# Substitutions in a nanobody against a MarR family regulator

The target is a MarR family DNA-binding transcriptional regulator from Mucilaginibacter.

Target sequence: MNVNESISSQLKRIARLYTRRLSVDLTNLKINGYYEVLLTLYDQKEFLTQKKLSMLLHIDKSRMVNIIYYLTQKGYTYVEQNKLDRREHFVFLSNKGEDIIPLIKSAVLKNNLLLRAGITENEFDSFMTVLSMVENNLLTAL

Starting nanobody, numbered sequentially: EVQLVESGGGLVQAGGSLRLSCVASGITDGFRNAAWYRQPPGNERDWVATIKGRRTNYADSVKGRFTVSRDNAKNTLYLQMNSLEPEDTATYYCWDSPYSIWGQGTLVTVSS

The predicted pose of the binder on its target:
Amino acid sequence: MNVNESISSQLKRIARLYTRRLSVDLTNLKINGYYEVLLTLYDQKEFLTQKKLSMLLHIDKSRMVNIIYYLTQKGYTYVEQNKLDRREHFVFLSNKGEDIIPLIKSAVLKNNLLLRAGITENEFDSFMTVLSMVENNLLTAL
Amino acid sequence: EVQLVESGGGLVQAGGSLRLSCVASGITDGFRNAAWYRQPPGNERDWVATIKGRRTNYADSVKGRFTVSRDNAKNTLYLQMNSLEPEDTATYYCWDSPYSIWGQGTLVTVSS
């Protein structure tokens, strides 16, 4: 075992590998790895602003604005300015954005099955539990 | 000035149906992204249903019984409520995203 590997380095490496693998399956869509933003817009039952999206995904606001601009240029999202608060912008999936959600979900499912290769169900459940606890510890310390 | 006015509430027996309407004035694009909320007596306001473009979502407690729809020629949002239960008793409100405003509410009472 490599005892010099930091938790931070390994988490970053896993995230990069996951996104790169997923991008192979989603290349035609030209979503530039922003699948998580699209899925969040689809899964949230209430309305989302750019600010709320940035908070939910732990992405800084200026980067979220750029991501939404990119996805809007590709025709997957659109923005409605709040007419009572011009600084607030609601974000929605377009019809085209909604149409690709099943493709994104299918690719994510495939990628998640690859992650589980050689891992028992009990091992994976324990891993997800510990991962959630670590995330909560970080949120509490902030 | 944008105004939302809900109507169609009333007293109904359990198992019955009601259709709520929300008429908008002062809007130019109709309802594109809108929602229904309800406030049971003595409780906080709860989300009921959302219409976002062509897609609808429902709270688990109403899924399969309630349907949100709109008629933008009439600037009207609807909530069709079927198989009503006493737990559906509440004041119902509509909401429209670009204006972030609430209507006055319409009271629905479901008797057992």

All structures, and all judgments of whether binding rises or falls, are computed rather than measured.

## Mutant 1: Arg54 to Ser

The binder's Arg54, in CDR2, hydrogen-bonds to target Asn95 and forms salt bridges with target Glu98 and Asp99. Changing it to Ser is predicted to weaken binding, so the starting design remains the baseline. Ser54 makes no stable contact, probably because it is too short and has no charge to attract the acidic pair.

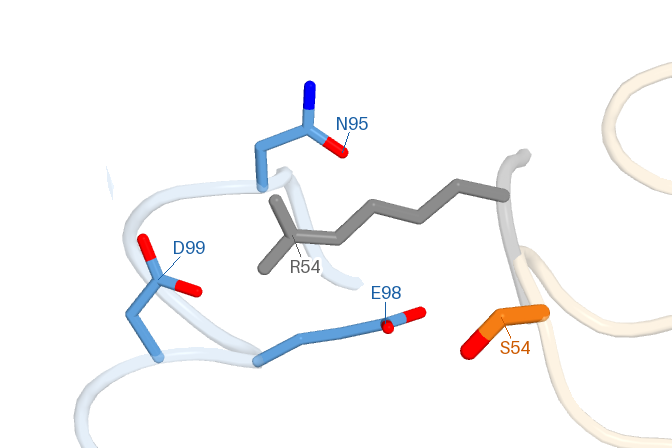
Arg54 to Ser near target Asn95, Glu98 and Asp99, with the old side chain gray, the new one orange and target residues blue. In every panel, a dashed line is a polar contact in that particular model; the text goes by what most predictions agree on, which may be fewer bonds.

## Mutant 2: Arg55 to Val

Arg55, also in CDR2, lies against target Tyr42 and Glu98, hydrogen-bonding to the backbone of the first and forming a salt bridge with the second. In the modelled complex, the Val variant binds less favorably than the baseline and is dropped. Val55 still touches both residues but makes neither polar bond, a loss that apparently goes uncompensated here.

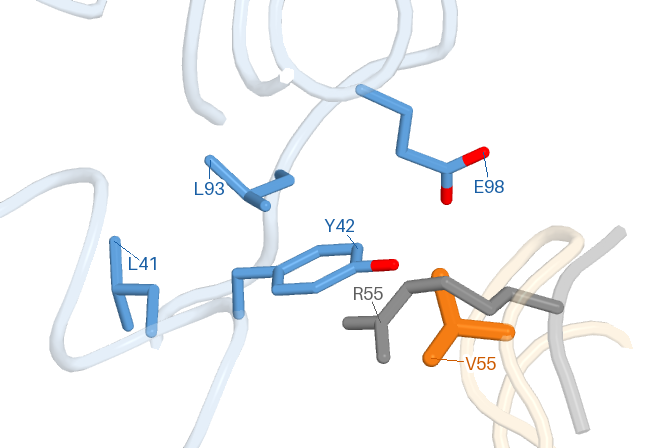
Arg55 to Val beside target Tyr42 and Glu98.

## Mutant 3: Asn33 to Val, Ala34 to Leu, Lys52 to Asn, Arg55 to Tyr

In CDR1, Asn33 hydrogen-bonds to target Tyr78 and Glu80, while Ala34 only grazes target Phe47. Lys52 in CDR2 bonds to the backbone of target Gln44 and Glu46, and both it and Asn33 rest against target Phe47 and Phe92. Arg55 holds target Tyr42 and Glu98.

The combination is likely a large setback and is discarded. No reliable pose emerges. Several polar groups change at once, so no single substitution can be blamed.

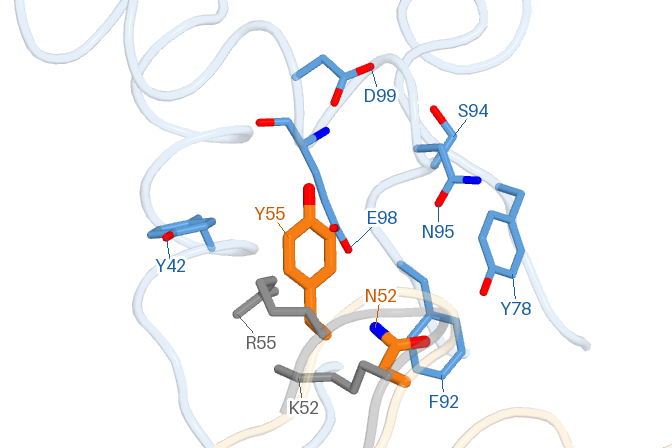
Lys52 to Asn and Arg55 to Tyr, overlaid on the baseline pose near target Tyr42, Phe92 and Glu98.

## Mutant 4: Arg54 to Asp

Asp reverses the charge that Arg54 presents to target Glu98 and Asp99. Following this substitution, the binder is expected to bind less tightly, and Arg stays. Asp54 finds no lasting partner, plausibly because like charges repel. The binder's Lys52 gains a salt bridge with target Glu98 but loses its two bonds to the target backbone.

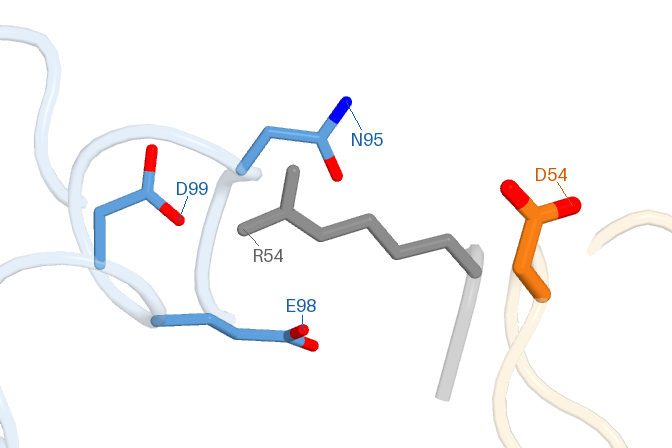
Arg54 to Asp near target Asn95, Glu98 and Asp99.

## Mutant 5: Asn33 to Tyr, Thr50 to Ala, Arg54 to Ile, Ser97 to Asn

Thr50 in CDR2 bonds to the backbone of target Lys45 and touches target Phe47. Ser97 in CDR3 contacts target Phe47 and Phe90 and, like Asn33, hydrogen-bonds to target Glu80. Arg54 pairs with the target's two acids.

Together the substitutions are predicted to make binding far worse, and none is kept. The model settles on no dependable pose, so their effects cannot be separated.

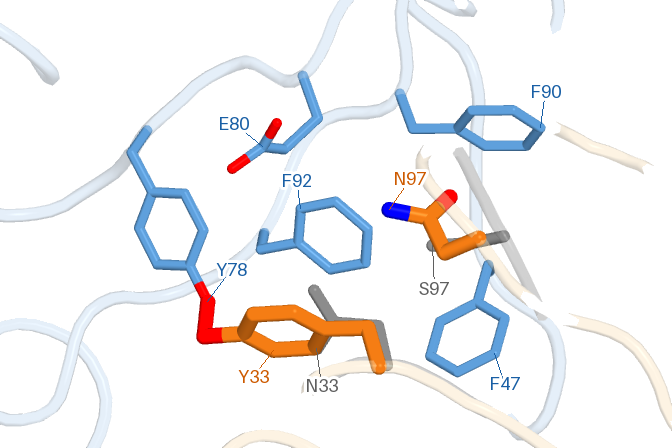
Asn33 to Tyr and Ser97 to Asn among target Phe47, Tyr78, Glu80, Phe90 and Phe92.

## Mutant 6: Asn33 to Gln

Gln lengthens by one carbon the side chain whose amide bonds to target Tyr78 and Glu80. The modelled variant binds much less favorably than the baseline and is set aside. There is no trustworthy pose to inspect, but since the amide is retained, the result suggests that its exact reach matters.

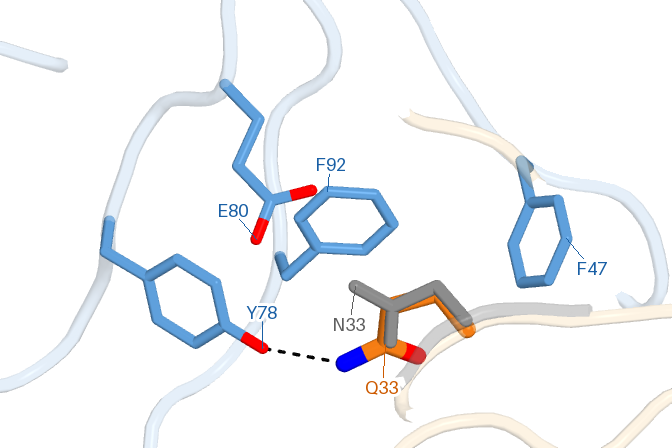
Asn33 to Gln near target Tyr78, Glu80 and Phe92.

## Mutant 7: Ser97 to Arg

Ser97 sits against target Phe47 and Phe90 and offers its hydroxyl to target Glu80. Arg here is likely a setback, leaving the baseline unchanged. Arg97 forms a salt bridge with Glu80, but the contacts with both rings disappear, as does the bond from the binder's Asn33 to Glu80. The new charge pair seems not to repay the lost fit.

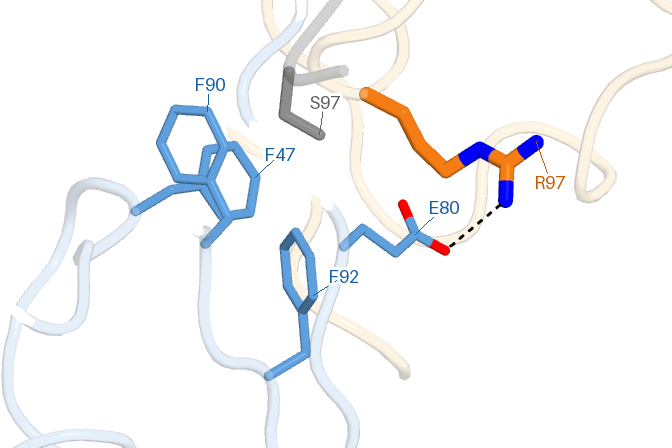
Ser97 to Arg beside target Phe47, Glu80 and Phe90.

## Mutant 8: Ser97 to Thr

Thr adds a methyl group to the same serine, between the target's rings and Glu80. With this substitution, the binder is expected to bind more tightly, and the mutant becomes the baseline. Thr97 keeps all the serine's contacts and also reaches target Phe92. The methyl probably fills space against the aromatic surface while the hydroxyl goes on bonding.

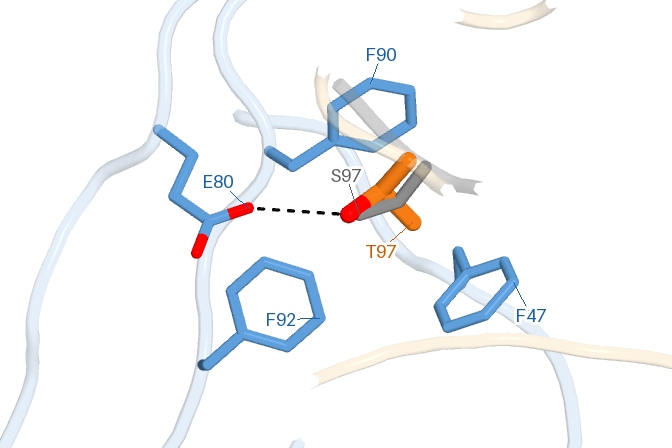
Ser97 to Thr among target Phe47, Glu80, Phe90 and Phe92.

## Mutant 9: Arg54 to Tyr

Tyr puts a large neutral ring where Arg54 engages target Asn95, Glu98 and Asp99. The prediction is much weaker binding, so the substitution is rejected. Tyr54 merely brushes Asn95 and makes no salt bridges, suggesting that bulk cannot stand in for charge.

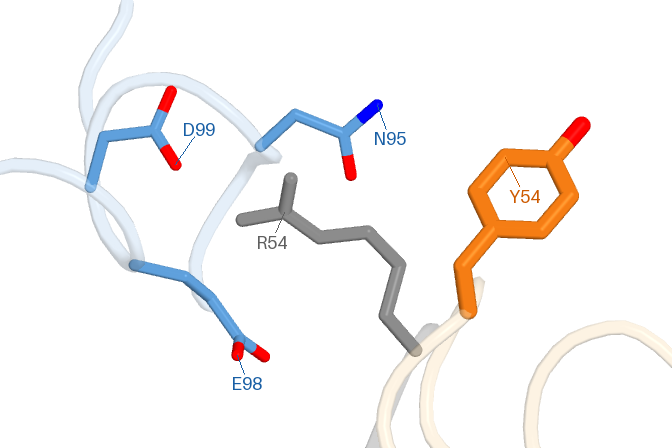
Arg54 to Tyr near target Asn95, Glu98 and Asp99.

## Mutant 10: Arg54 to His

His offers a nitrogen-containing ring to the same three target partners of Arg54. In the computed complex, this variant binds less favorably, and the baseline stands. His54 hardly meets Asn95. Shorter than Arg and mostly uncharged at neutral pH, it seems poorly equipped to hold the acids.

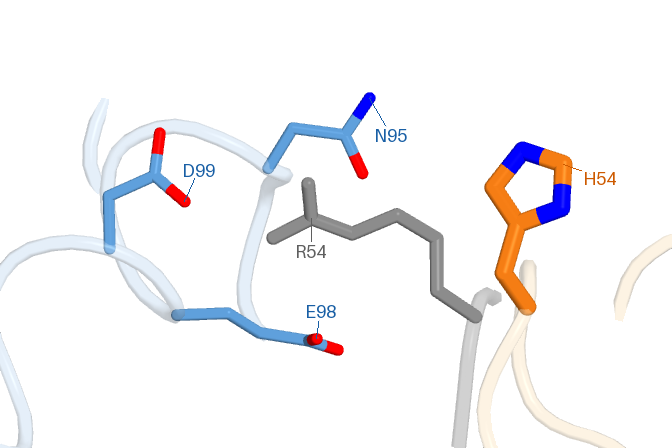
Arg54 to His near target Asn95, Glu98 and Asp99.

## Mutant 11: Thr50 to Ile

Thr50 touches target Phe47 and hydrogen-bonds to the backbone of target Lys45. Ile is likely an improvement and joins Thr97 in the baseline. Ile50 gives up the hydrogen bond but lies against both Glu46 and Phe47 of the target, while the binder's Asn57 now bonds to the Lys45 backbone. Better nonpolar packing, with a neighbor taking over the polar role, may explain the gain.

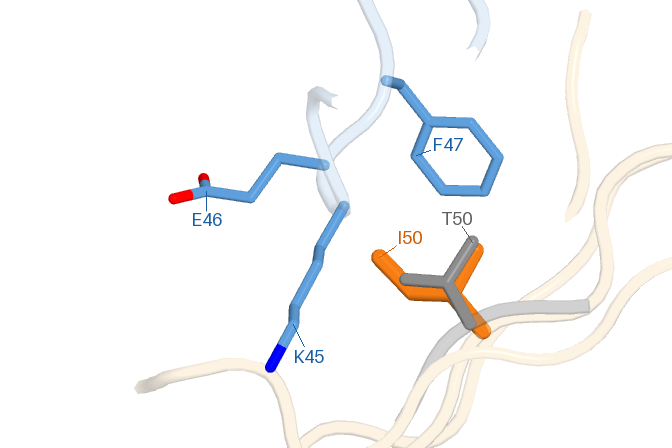
Thr50 to Ile beside target Lys45, Glu46 and Phe47.

## Mutant 12: Ile50 to Thr, Arg54 to Asp, Thr97 to Ser, Tyr99 to Asp

Ile50 and Thr97, both against target Phe47, revert to their starting identities. Asp replaces Arg54 at the target's acidic pair, and also Tyr99, a CDR3 residue resting on target Lys83.

After these substitutions, the binder is expected to bind far less tightly, and all are discarded. Thr50 regains its original contacts, Ser97 touches only target Phe92, Asp54 has no stable partner, and Asp99 lies against target Lys83 without a salt bridge. The first three changes run against earlier results, so the binder's Asp99 cannot be judged separately.

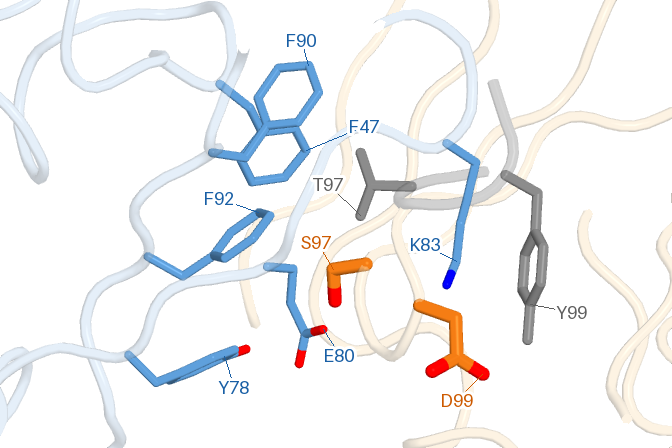
Thr97 to Ser and Tyr99 to Asp near target Phe47, Glu80, Lys83 and Phe92.

## Mutant 13: Ala34 to Val, Gly53 to Asn, Arg55 to Met, Tyr99 to Asn

Ala34 skims target Phe47, and Gly53 in CDR2 has no stable contact. Arg55 bonds to target Tyr42 and Glu98, and Tyr99 leans on target Lys83. This set is predicted to strengthen binding, and all four substitutions enter the baseline.

Val34 still makes little contact. Asn53 hydrogen-bonds to target Tyr78, Asn95 and Glu98, while Met55 keeps the packing on Tyr42 and Glu98 without the polar bonds. Asn99 hydrogen-bonds to target Lys83, which also gains a salt bridge from the binder's Asp29. The new bonds may offset what Arg55 supplied, but no substitution can be credited alone.

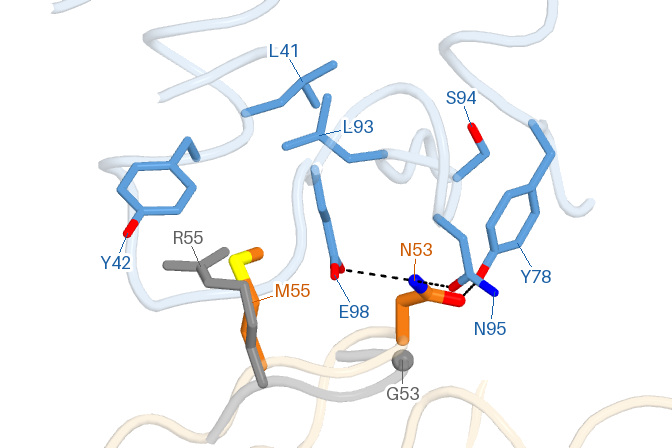
Gly53 to Asn and Arg55 to Met among target Tyr42, Tyr78, Asn95 and Glu98.

## Mutant 14: Asn33 to Leu

Asn33 now touches target Phe92 and still bonds to target Tyr78 and Glu80. In the model, the Leu variant binds far less favorably than the baseline and is dropped. No convincing pose is found. Leu resembles Asn in shape but cannot make its hydrogen bonds, so this site probably needs polarity as well as the right length.

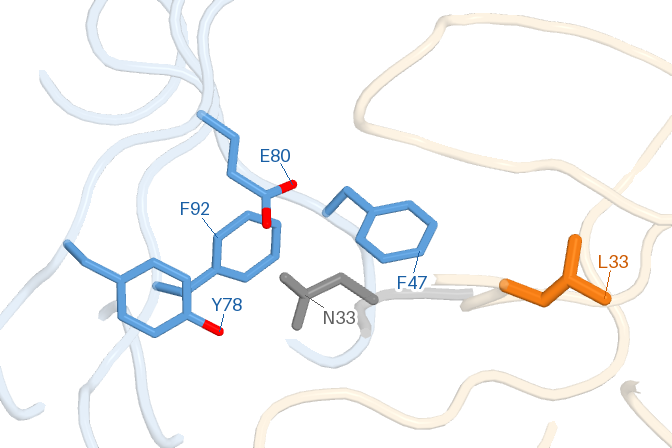
Asn33 to Leu, overlaid on the baseline pose near target Tyr78, Glu80 and Phe92.

## Mutant 15: Arg54 to Ser

Ser is now tested with Asn53 and Met55 as neighbors, in a baseline where Arg54 still holds target Asn95, Glu98 and Asp99. It is likely a large setback and is not kept. Ser54 manages only a hydrogen bond to Glu98. With Arg55 gone, the positive charge at 54 may matter even more.

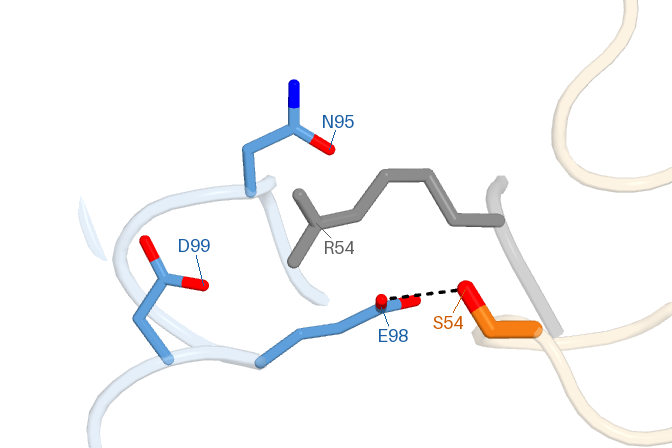
Arg54 to Ser near target Asn95, Glu98 and Asp99.

## Mutant 16: Arg54 to Gln

Gln presents a fairly long, polar but neutral side chain to those same target partners of Arg54. With it, the binder is expected to bind much less tightly, and the baseline is retained. No reliable pose results, which fits the inference that hydrogen-bonding groups alone cannot replace the salt bridges.

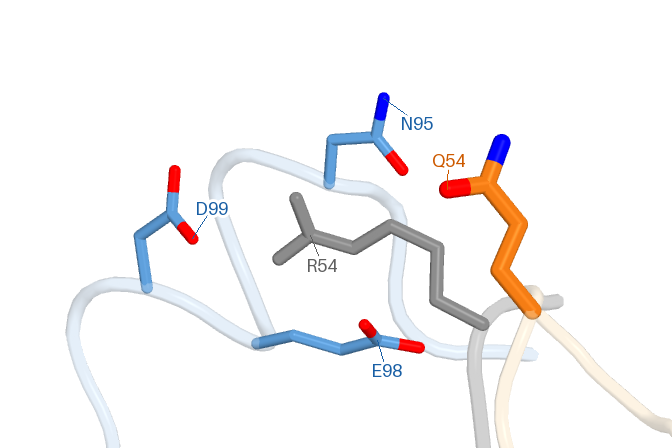
Arg54 to Gln, overlaid on the baseline pose near target Asn95, Glu98 and Asp99.

## The best design

Mutant 13 is the best overall, carrying Val34, Ile50, Asn53, Met55, Thr97 and Asn99. It is predicted to bind far better than the starting nanobody, with a confidently modelled interface.

Final sequence: EVQLVESGGGLVQAGGSLRLSCVASGITDGFRNVAWYRQPPGNERDWVAIIKNRMTNYADSVKGRFTVSRDNAKNTLYLQMNSLEPEDTATYYCWDTPNSIWGQGTLVTVSS

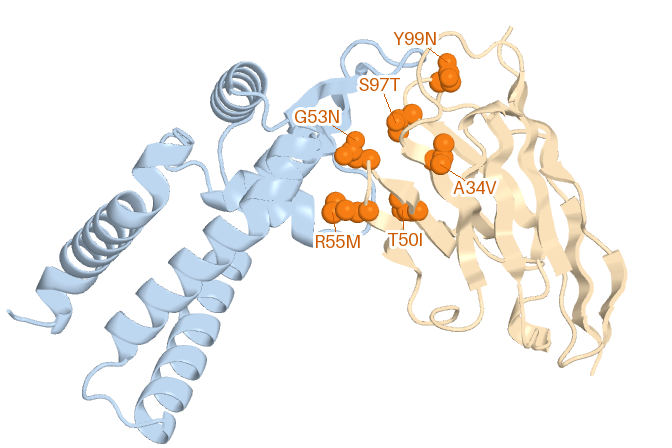
The final complex, with the target pale blue, the binder pale orange and the changed side chains as orange spheres.

## What this target wants

The predictions favor a long, positive side chain facing target Glu98 and Asp99, supplied by Arg54, and a short amide between target Tyr78 and Glu80, supplied by Asn33. Around target Phe47, Phe90 and Phe92, they favor close packing: nonpolar Ile at binder position 50, and at 97 a compact Thr that also bonds to Glu80. Val34, Asn53, Met55 and Asn99 are supported only as a group. The binder's Lys52 and Trp95 also contact the aromatic patch, though neither is tested alone.

The predictions argue against neutral or acidic residues at binder position 54, longer or nonpolar ones at 33, Arg at 97, and a lone change to Val at 55.